# Mutations in a minibinder against a ChsH2 OB-fold domain

The binder covered an exposed strand and a neighboring hydrophobic patch on a bacterial ChsH2 C-terminal OB-fold domain-containing protein. All structures and binding effects described here were computed, and none was measured.

Target sequence: MSGVQLFKREVETVSEFPMVVKNLKDHFHLHTYGRLTAFFKGLTKGKLLGTRCTNSVCEENRIWLPPRVYCPDCFTTMEWVEAPRVGKIYTHSTILYPGNGFKLSTPCPLISVQIDGVCTKLMSYLKEDKPEIGLPIKAIFNTQEPTYTILDLAWVPVQSSVADDKPHRRNLLS

Starting binder, 80 residues: GRRLERALREAAEQRLQFARLAGGDFKAVEHHARVPDDDTDEPVDYKLLMFGRFSPDGESLSVVVRDVDDIDAELYRFSV

Initially, the binder's first strand paired with the target backbone between His92 and Asn100, while its first helix lay against target Leu110, Met123, Ile150 and Leu151. Each mutant was compared with the reference, the best design up to that point.

## p.Phe26Trp, p.Glu30Pro and p.Ala33Gly

Together, p.Phe26Trp, p.Glu30Pro and p.Ala33Gly gave a worse predicted binder. Binder Phe26 had rested on target Ile95, whereas the larger Trp found no lasting partner. The binder shifted, and its Lys27 lost a backbone hydrogen bond to target Tyr97. Proline and glycine both suit strands poorly, so any of the three could have contributed.

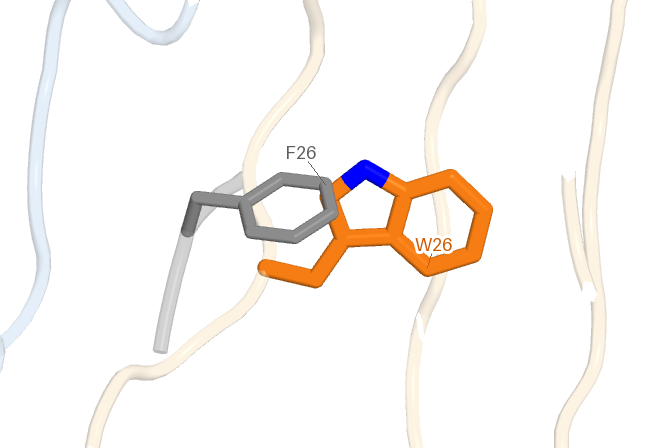
p.Phe26Trp, with the old binder overlaid on the new pose, the old side chain gray and the new orange; target residues, blue in close-ups, are too distant to appear. These views use one predicted model apiece and draw its polar contacts as dashes; the discussion ignores those that don't recur across predictions.

## p.Arg20Asp and p.Gly24Phe

Relative to the reference, p.Arg20Asp with p.Gly24Phe raised predicted affinity. Binder position 20 only grazed the target before and after. In the binder's loop, Phe24 packed against target Phe102 and Leu151, plausibly burying hydrophobic surface that glycine could not cover. The pose shifted, adding backbone hydrogen bonds to target Ile150 and Tyr97. This double mutant became the reference.

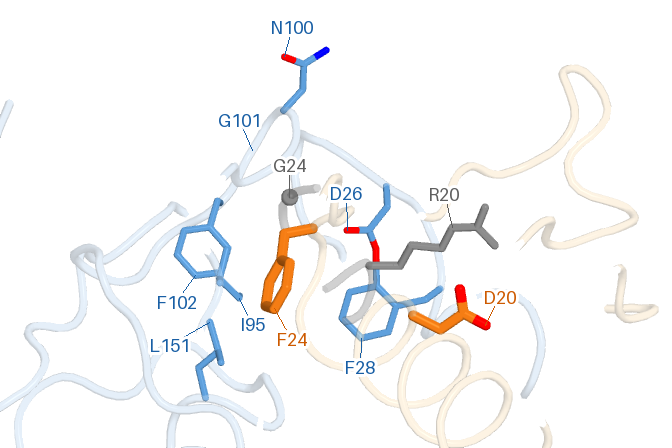
p.Arg20Asp and p.Gly24Phe, with target residues including Phe28, Phe102 and Leu151.

## p.Gln14Glu

The modelled effect of p.Gln14Glu was to leave binding about as it was. Binder Glu14 settled against target Met123, which Gln had only brushed, but the binder moved and gave up both newly gained backbone bonds. Gains and losses may have cancelled, and the reference was retained.

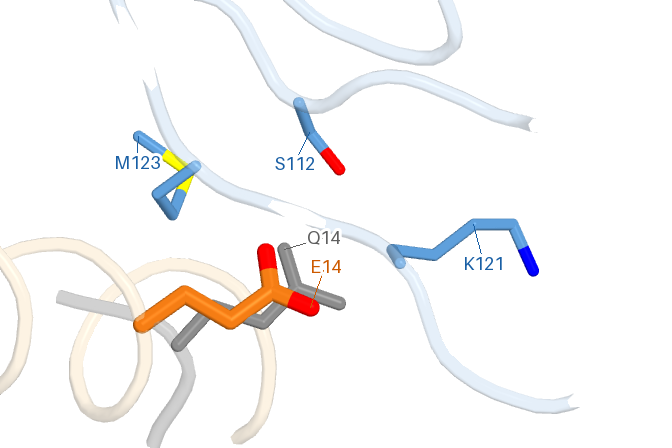
p.Gln14Glu beside target Ser112, Lys121 and Met123, with the old binder overlaid on the new pose.

## p.Asp20His and p.Lys27Met

Carrying p.Asp20His and p.Lys27Met, the mutant was predicted to bind more weakly. Binder His20 had no steady partner. Met27 added packing on target Pro98, but position 27 lost its backbone bond to target Tyr97, as did binder Leu21 to target Ile150. The extra nonpolar contact apparently did not compensate.

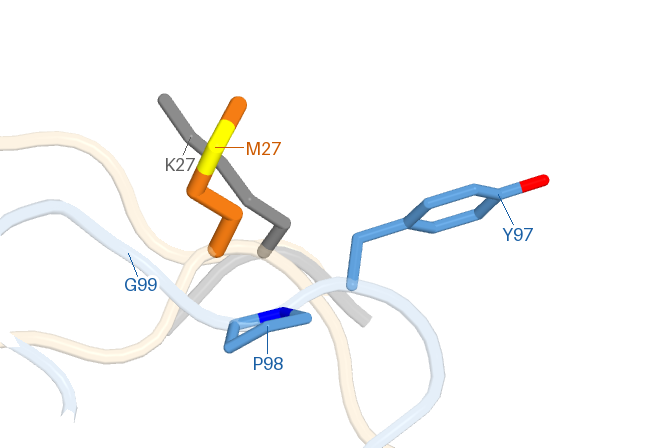
p.Lys27Met beside target Tyr97, Pro98 and Gly99.

## p.His32Thr and p.Arg34Leu

Following p.His32Thr and p.Arg34Leu, the target was expected to be bound far worse. Both binder strand positions kept their partners, target His92 and Ile133 respectively, so the contacts did not explain the drop.

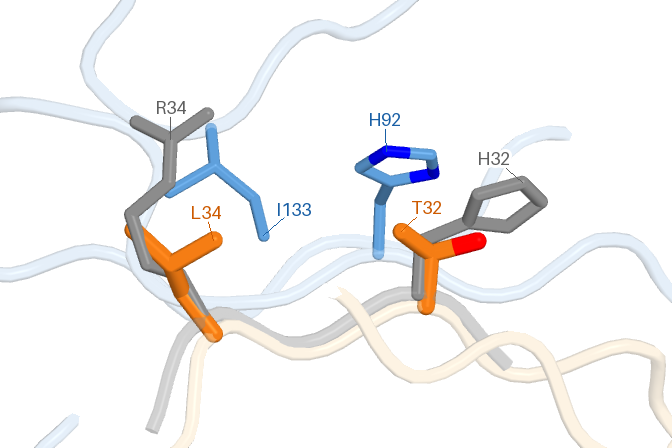
p.His32Thr and p.Arg34Leu beside target His92 and Ile133.

## p.Arg15Tyr

With p.Arg15Tyr, the mutant outperformed the reference in predicted binding. Like Arg, Tyr15 on the binder's helix hydrogen-bonded to target Ser93 and lay against Met123, but it also packed on target Ser93 and Leu110. An aromatic ring with a polar tip probably suited this mixed surface better than a flexible, charged chain. This mutant became the reference.

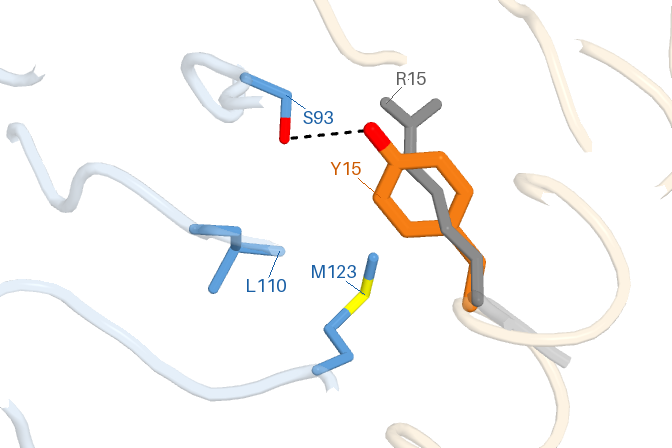
p.Arg15Tyr beside target Ser93, Leu110 and Met123.

## p.Gln14Glu, p.His32Tyr and p.Gly58Gln

The combination of p.Gln14Glu, p.His32Tyr and p.Gly58Gln yielded a better predicted binder. Binder Glu14 kept target Met123, hydrogen-bonded to Ser112 and packed on Lys121, whose charge could complement it. Binder Tyr32 preserved the contacts with target His92, and position 58 remained without a stable target contact. Since p.Gln14Glu alone had been neutral in an earlier background, no single mutation could be credited. All three were carried into the new reference.

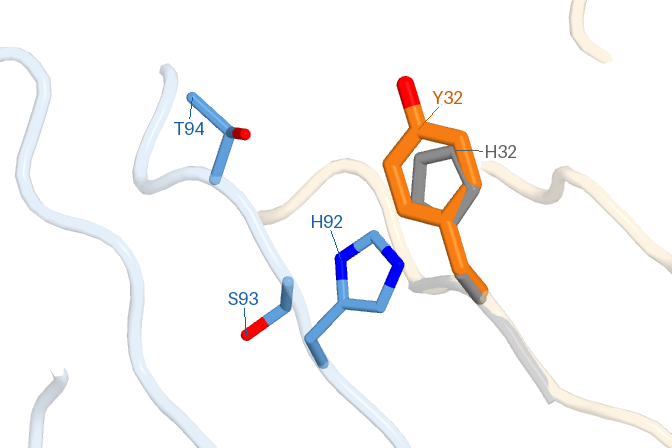
p.His32Tyr beside target His92, Ser93 and Thr94.

## p.Leu21Met, p.Asp25Leu and p.Glu30Ser

Against this reference, p.Leu21Met, p.Asp25Leu and p.Glu30Ser sharply lowered computed affinity. Binder Met21 and Ser30 kept their predecessors' contacts. Binder Leu25, lacking a carboxylate, lost the hydrogen bond to the target Asn100 backbone along with packing on Gly99. That loss was a plausible cause, though it was not tested separately.

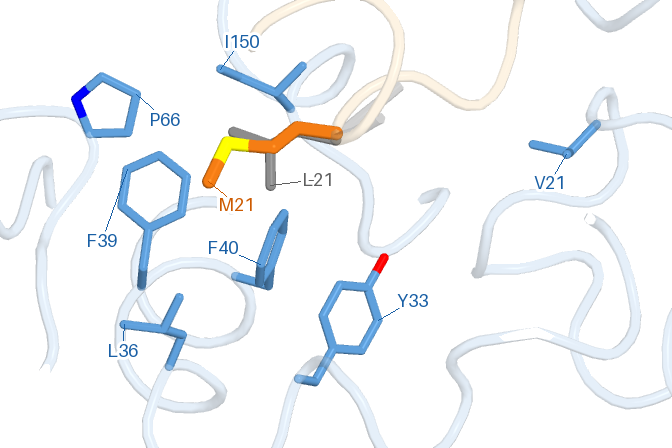
p.Leu21Met among target residues including Phe40, Pro66 and Ile150.

## p.Asp25Glu and p.Lys27Arg

In the model, p.Asp25Glu with p.Lys27Arg left binding essentially unchanged. Binder Glu25 formed backbone bonds with target Gly99 and Asn100, while Arg27 still lay on target Tyr97 but lost the backbone bond there. Both mutations conserved charge, which may explain the tolerance. Neither was kept.

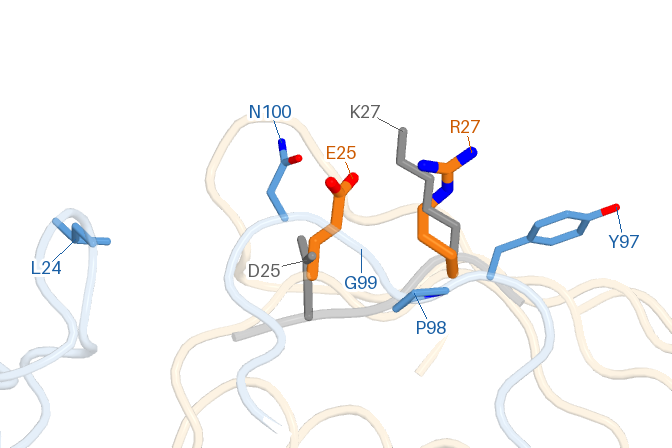
p.Asp25Glu and p.Lys27Arg, with target residues including Tyr97, Gly99 and Asn100.

## p.Ala22Leu

Bearing p.Ala22Leu, the mutant was probably a weaker binder, according to the prediction. Leu22 reached target Ile150 as well as Leu151, but binder Phe18 and Phe24 both lost Leu151, and binder Leu21 lost its backbone bond to Ile150. The larger side chain seemed to crowd its neighbors off the patch.

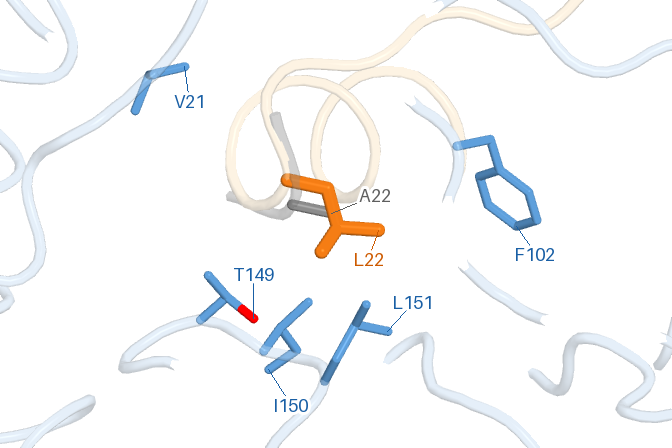
p.Ala22Leu among target residues including Phe102, Ile150 and Leu151.

## p.Phe18Glu

After p.Phe18Glu, predicted binding was much poorer. Phe18 on the binder's helix had spanned target Leu110, Met123, Ser124, Ile150 and Leu151, whereas Glu retained only Met123. Binder Leu21 also disengaged from target Ile150. A carboxylate is costly to bury and likely could not replace the ring on this largely nonpolar surface.

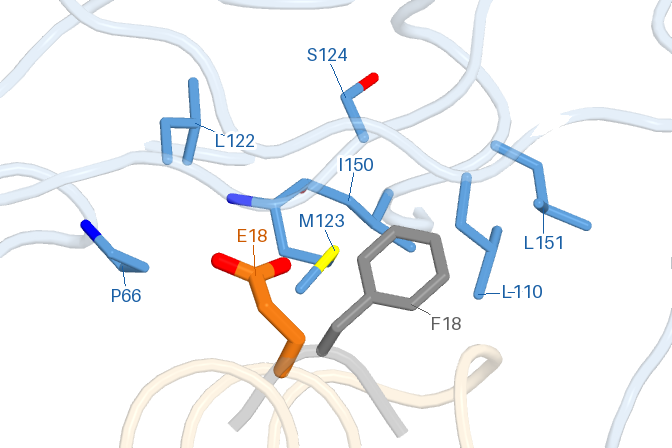
p.Phe18Glu among target residues including Leu110, Met123, Ile150 and Leu151.

## p.Tyr32Gln

With p.Tyr32Gln, the mutant roughly matched the reference in computed binding. Binder Gln32 kept the backbone bond and packing with target His92, suggesting that a ring was unnecessary here. The reference kept Tyr32.

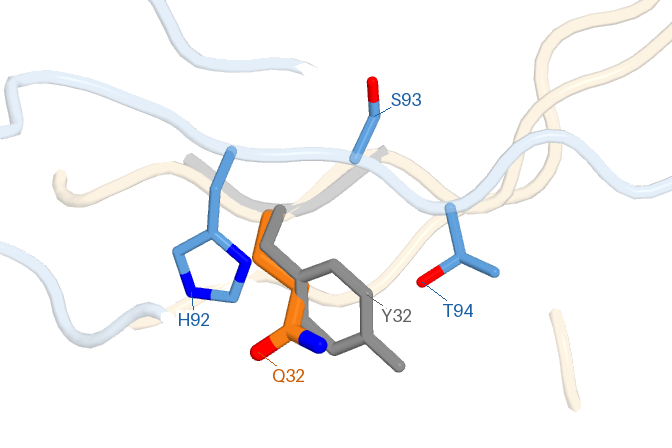
p.Tyr32Gln beside target His92, Ser93 and Thr94.

## p.Phe26Arg, p.His31Phe and p.Arg34Leu

Combined, p.Phe26Arg, p.His31Phe and p.Arg34Leu produced a far worse predicted binder. Binder Arg26 lost the nonpolar contacts Phe had made with target Pro98 and Leu110. Position 31 moved from target Thr91 to Ser93, and binder Leu34 scarcely reached target Ile133. The pose shifted and binder Tyr15 lost its hold on target Ser93, but the mutations' shares could not be separated.

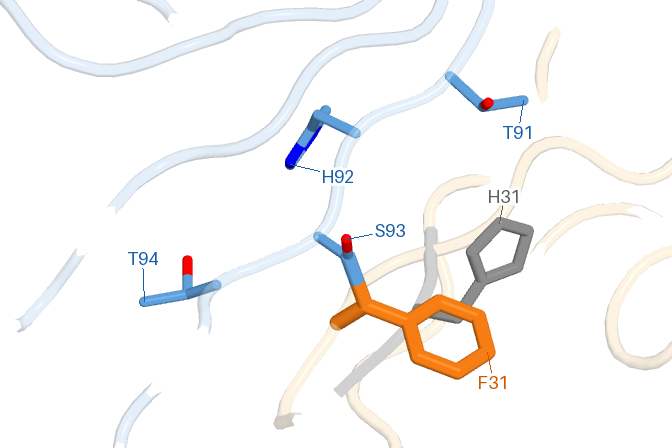
p.His31Phe beside target Thr91, His92, Ser93 and Thr94.

## p.His31Gly

Relative to the reference, p.His31Gly greatly reduced predicted affinity. Binder His31 had packed on target Thr91, while Gly only skimmed target His92 and Ser93. Binder Tyr15 and Phe26 also lost some packing. Removing the side chain may have both left a gap and loosened the strand.

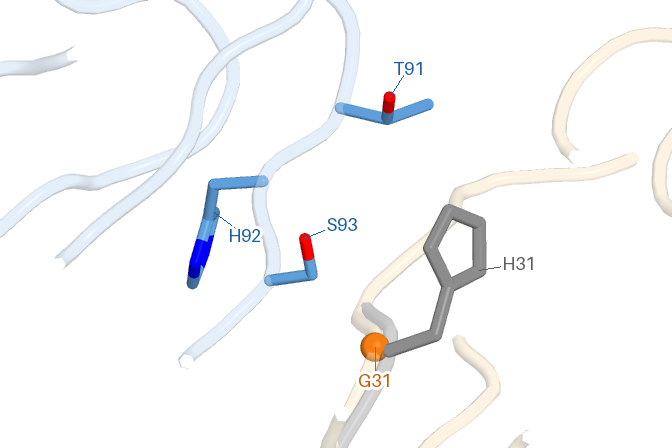
p.His31Gly beside target Thr91, His92 and Ser93.

## p.Asp20Glu, p.Val29Ile and p.Glu30Asp

The computed effect of p.Asp20Glu, p.Val29Ile and p.Glu30Asp was to weaken binding. Binder Glu20 remained peripheral, Ile29 added target Thr94 to Ser93 and Ile95, and Asp30 kept its contacts, while binder Phe26 lost target Pro98. Aspartate is a poor strand former, but the contacts offered no clear explanation.

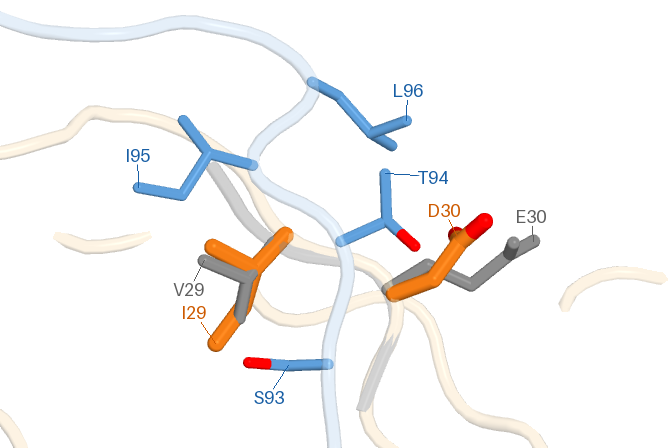
p.Val29Ile and p.Glu30Asp beside target Ser93, Thr94, Ile95 and Leu96.

## Final design and the target's preferences

The best design carried p.Gln14Glu, p.Arg15Tyr, p.Arg20Asp, p.Gly24Phe, p.His32Tyr and p.Gly58Gln. It was predicted to bind far better than the starting binder, with a confidently modelled interface.

Final sequence: GRRLERALREAAEEYLQFADLAGFDFKAVEHYARVPDDDTDEPVDYKLLMFGRFSPDQESLSVVVRDVDDIDAELYRFSV

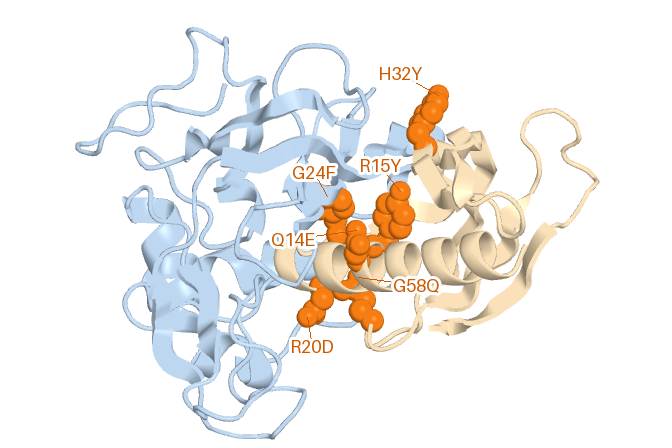
The final complex, with the target pale blue, the binder pale orange and side chains differing from the start as orange spheres.

The predictions favored a hydrophobic helix face and loop against the target's Leu110, Met123, Ile150 and Leu151. On the binder, this meant Phe18, a ring with a hydrogen-bonding tip at 15 and a small residue at 22. Phe24, reaching target Phe102, and Glu14, beside target Lys121, were favored only as parts of combinations.

They also favored intact backbone pairing along binder residues 25 to 32, with His31 against target Thr91 and, less certainly, an acidic residue at 25 and Phe26. Position 32 accepted Tyr or Gln. The clearest things to avoid were an acidic side chain at 18, added bulk at 22 and glycine at 31. Replacing Phe26, Glu30 or Arg34 always accompanied weaker predicted binding, although none was changed alone.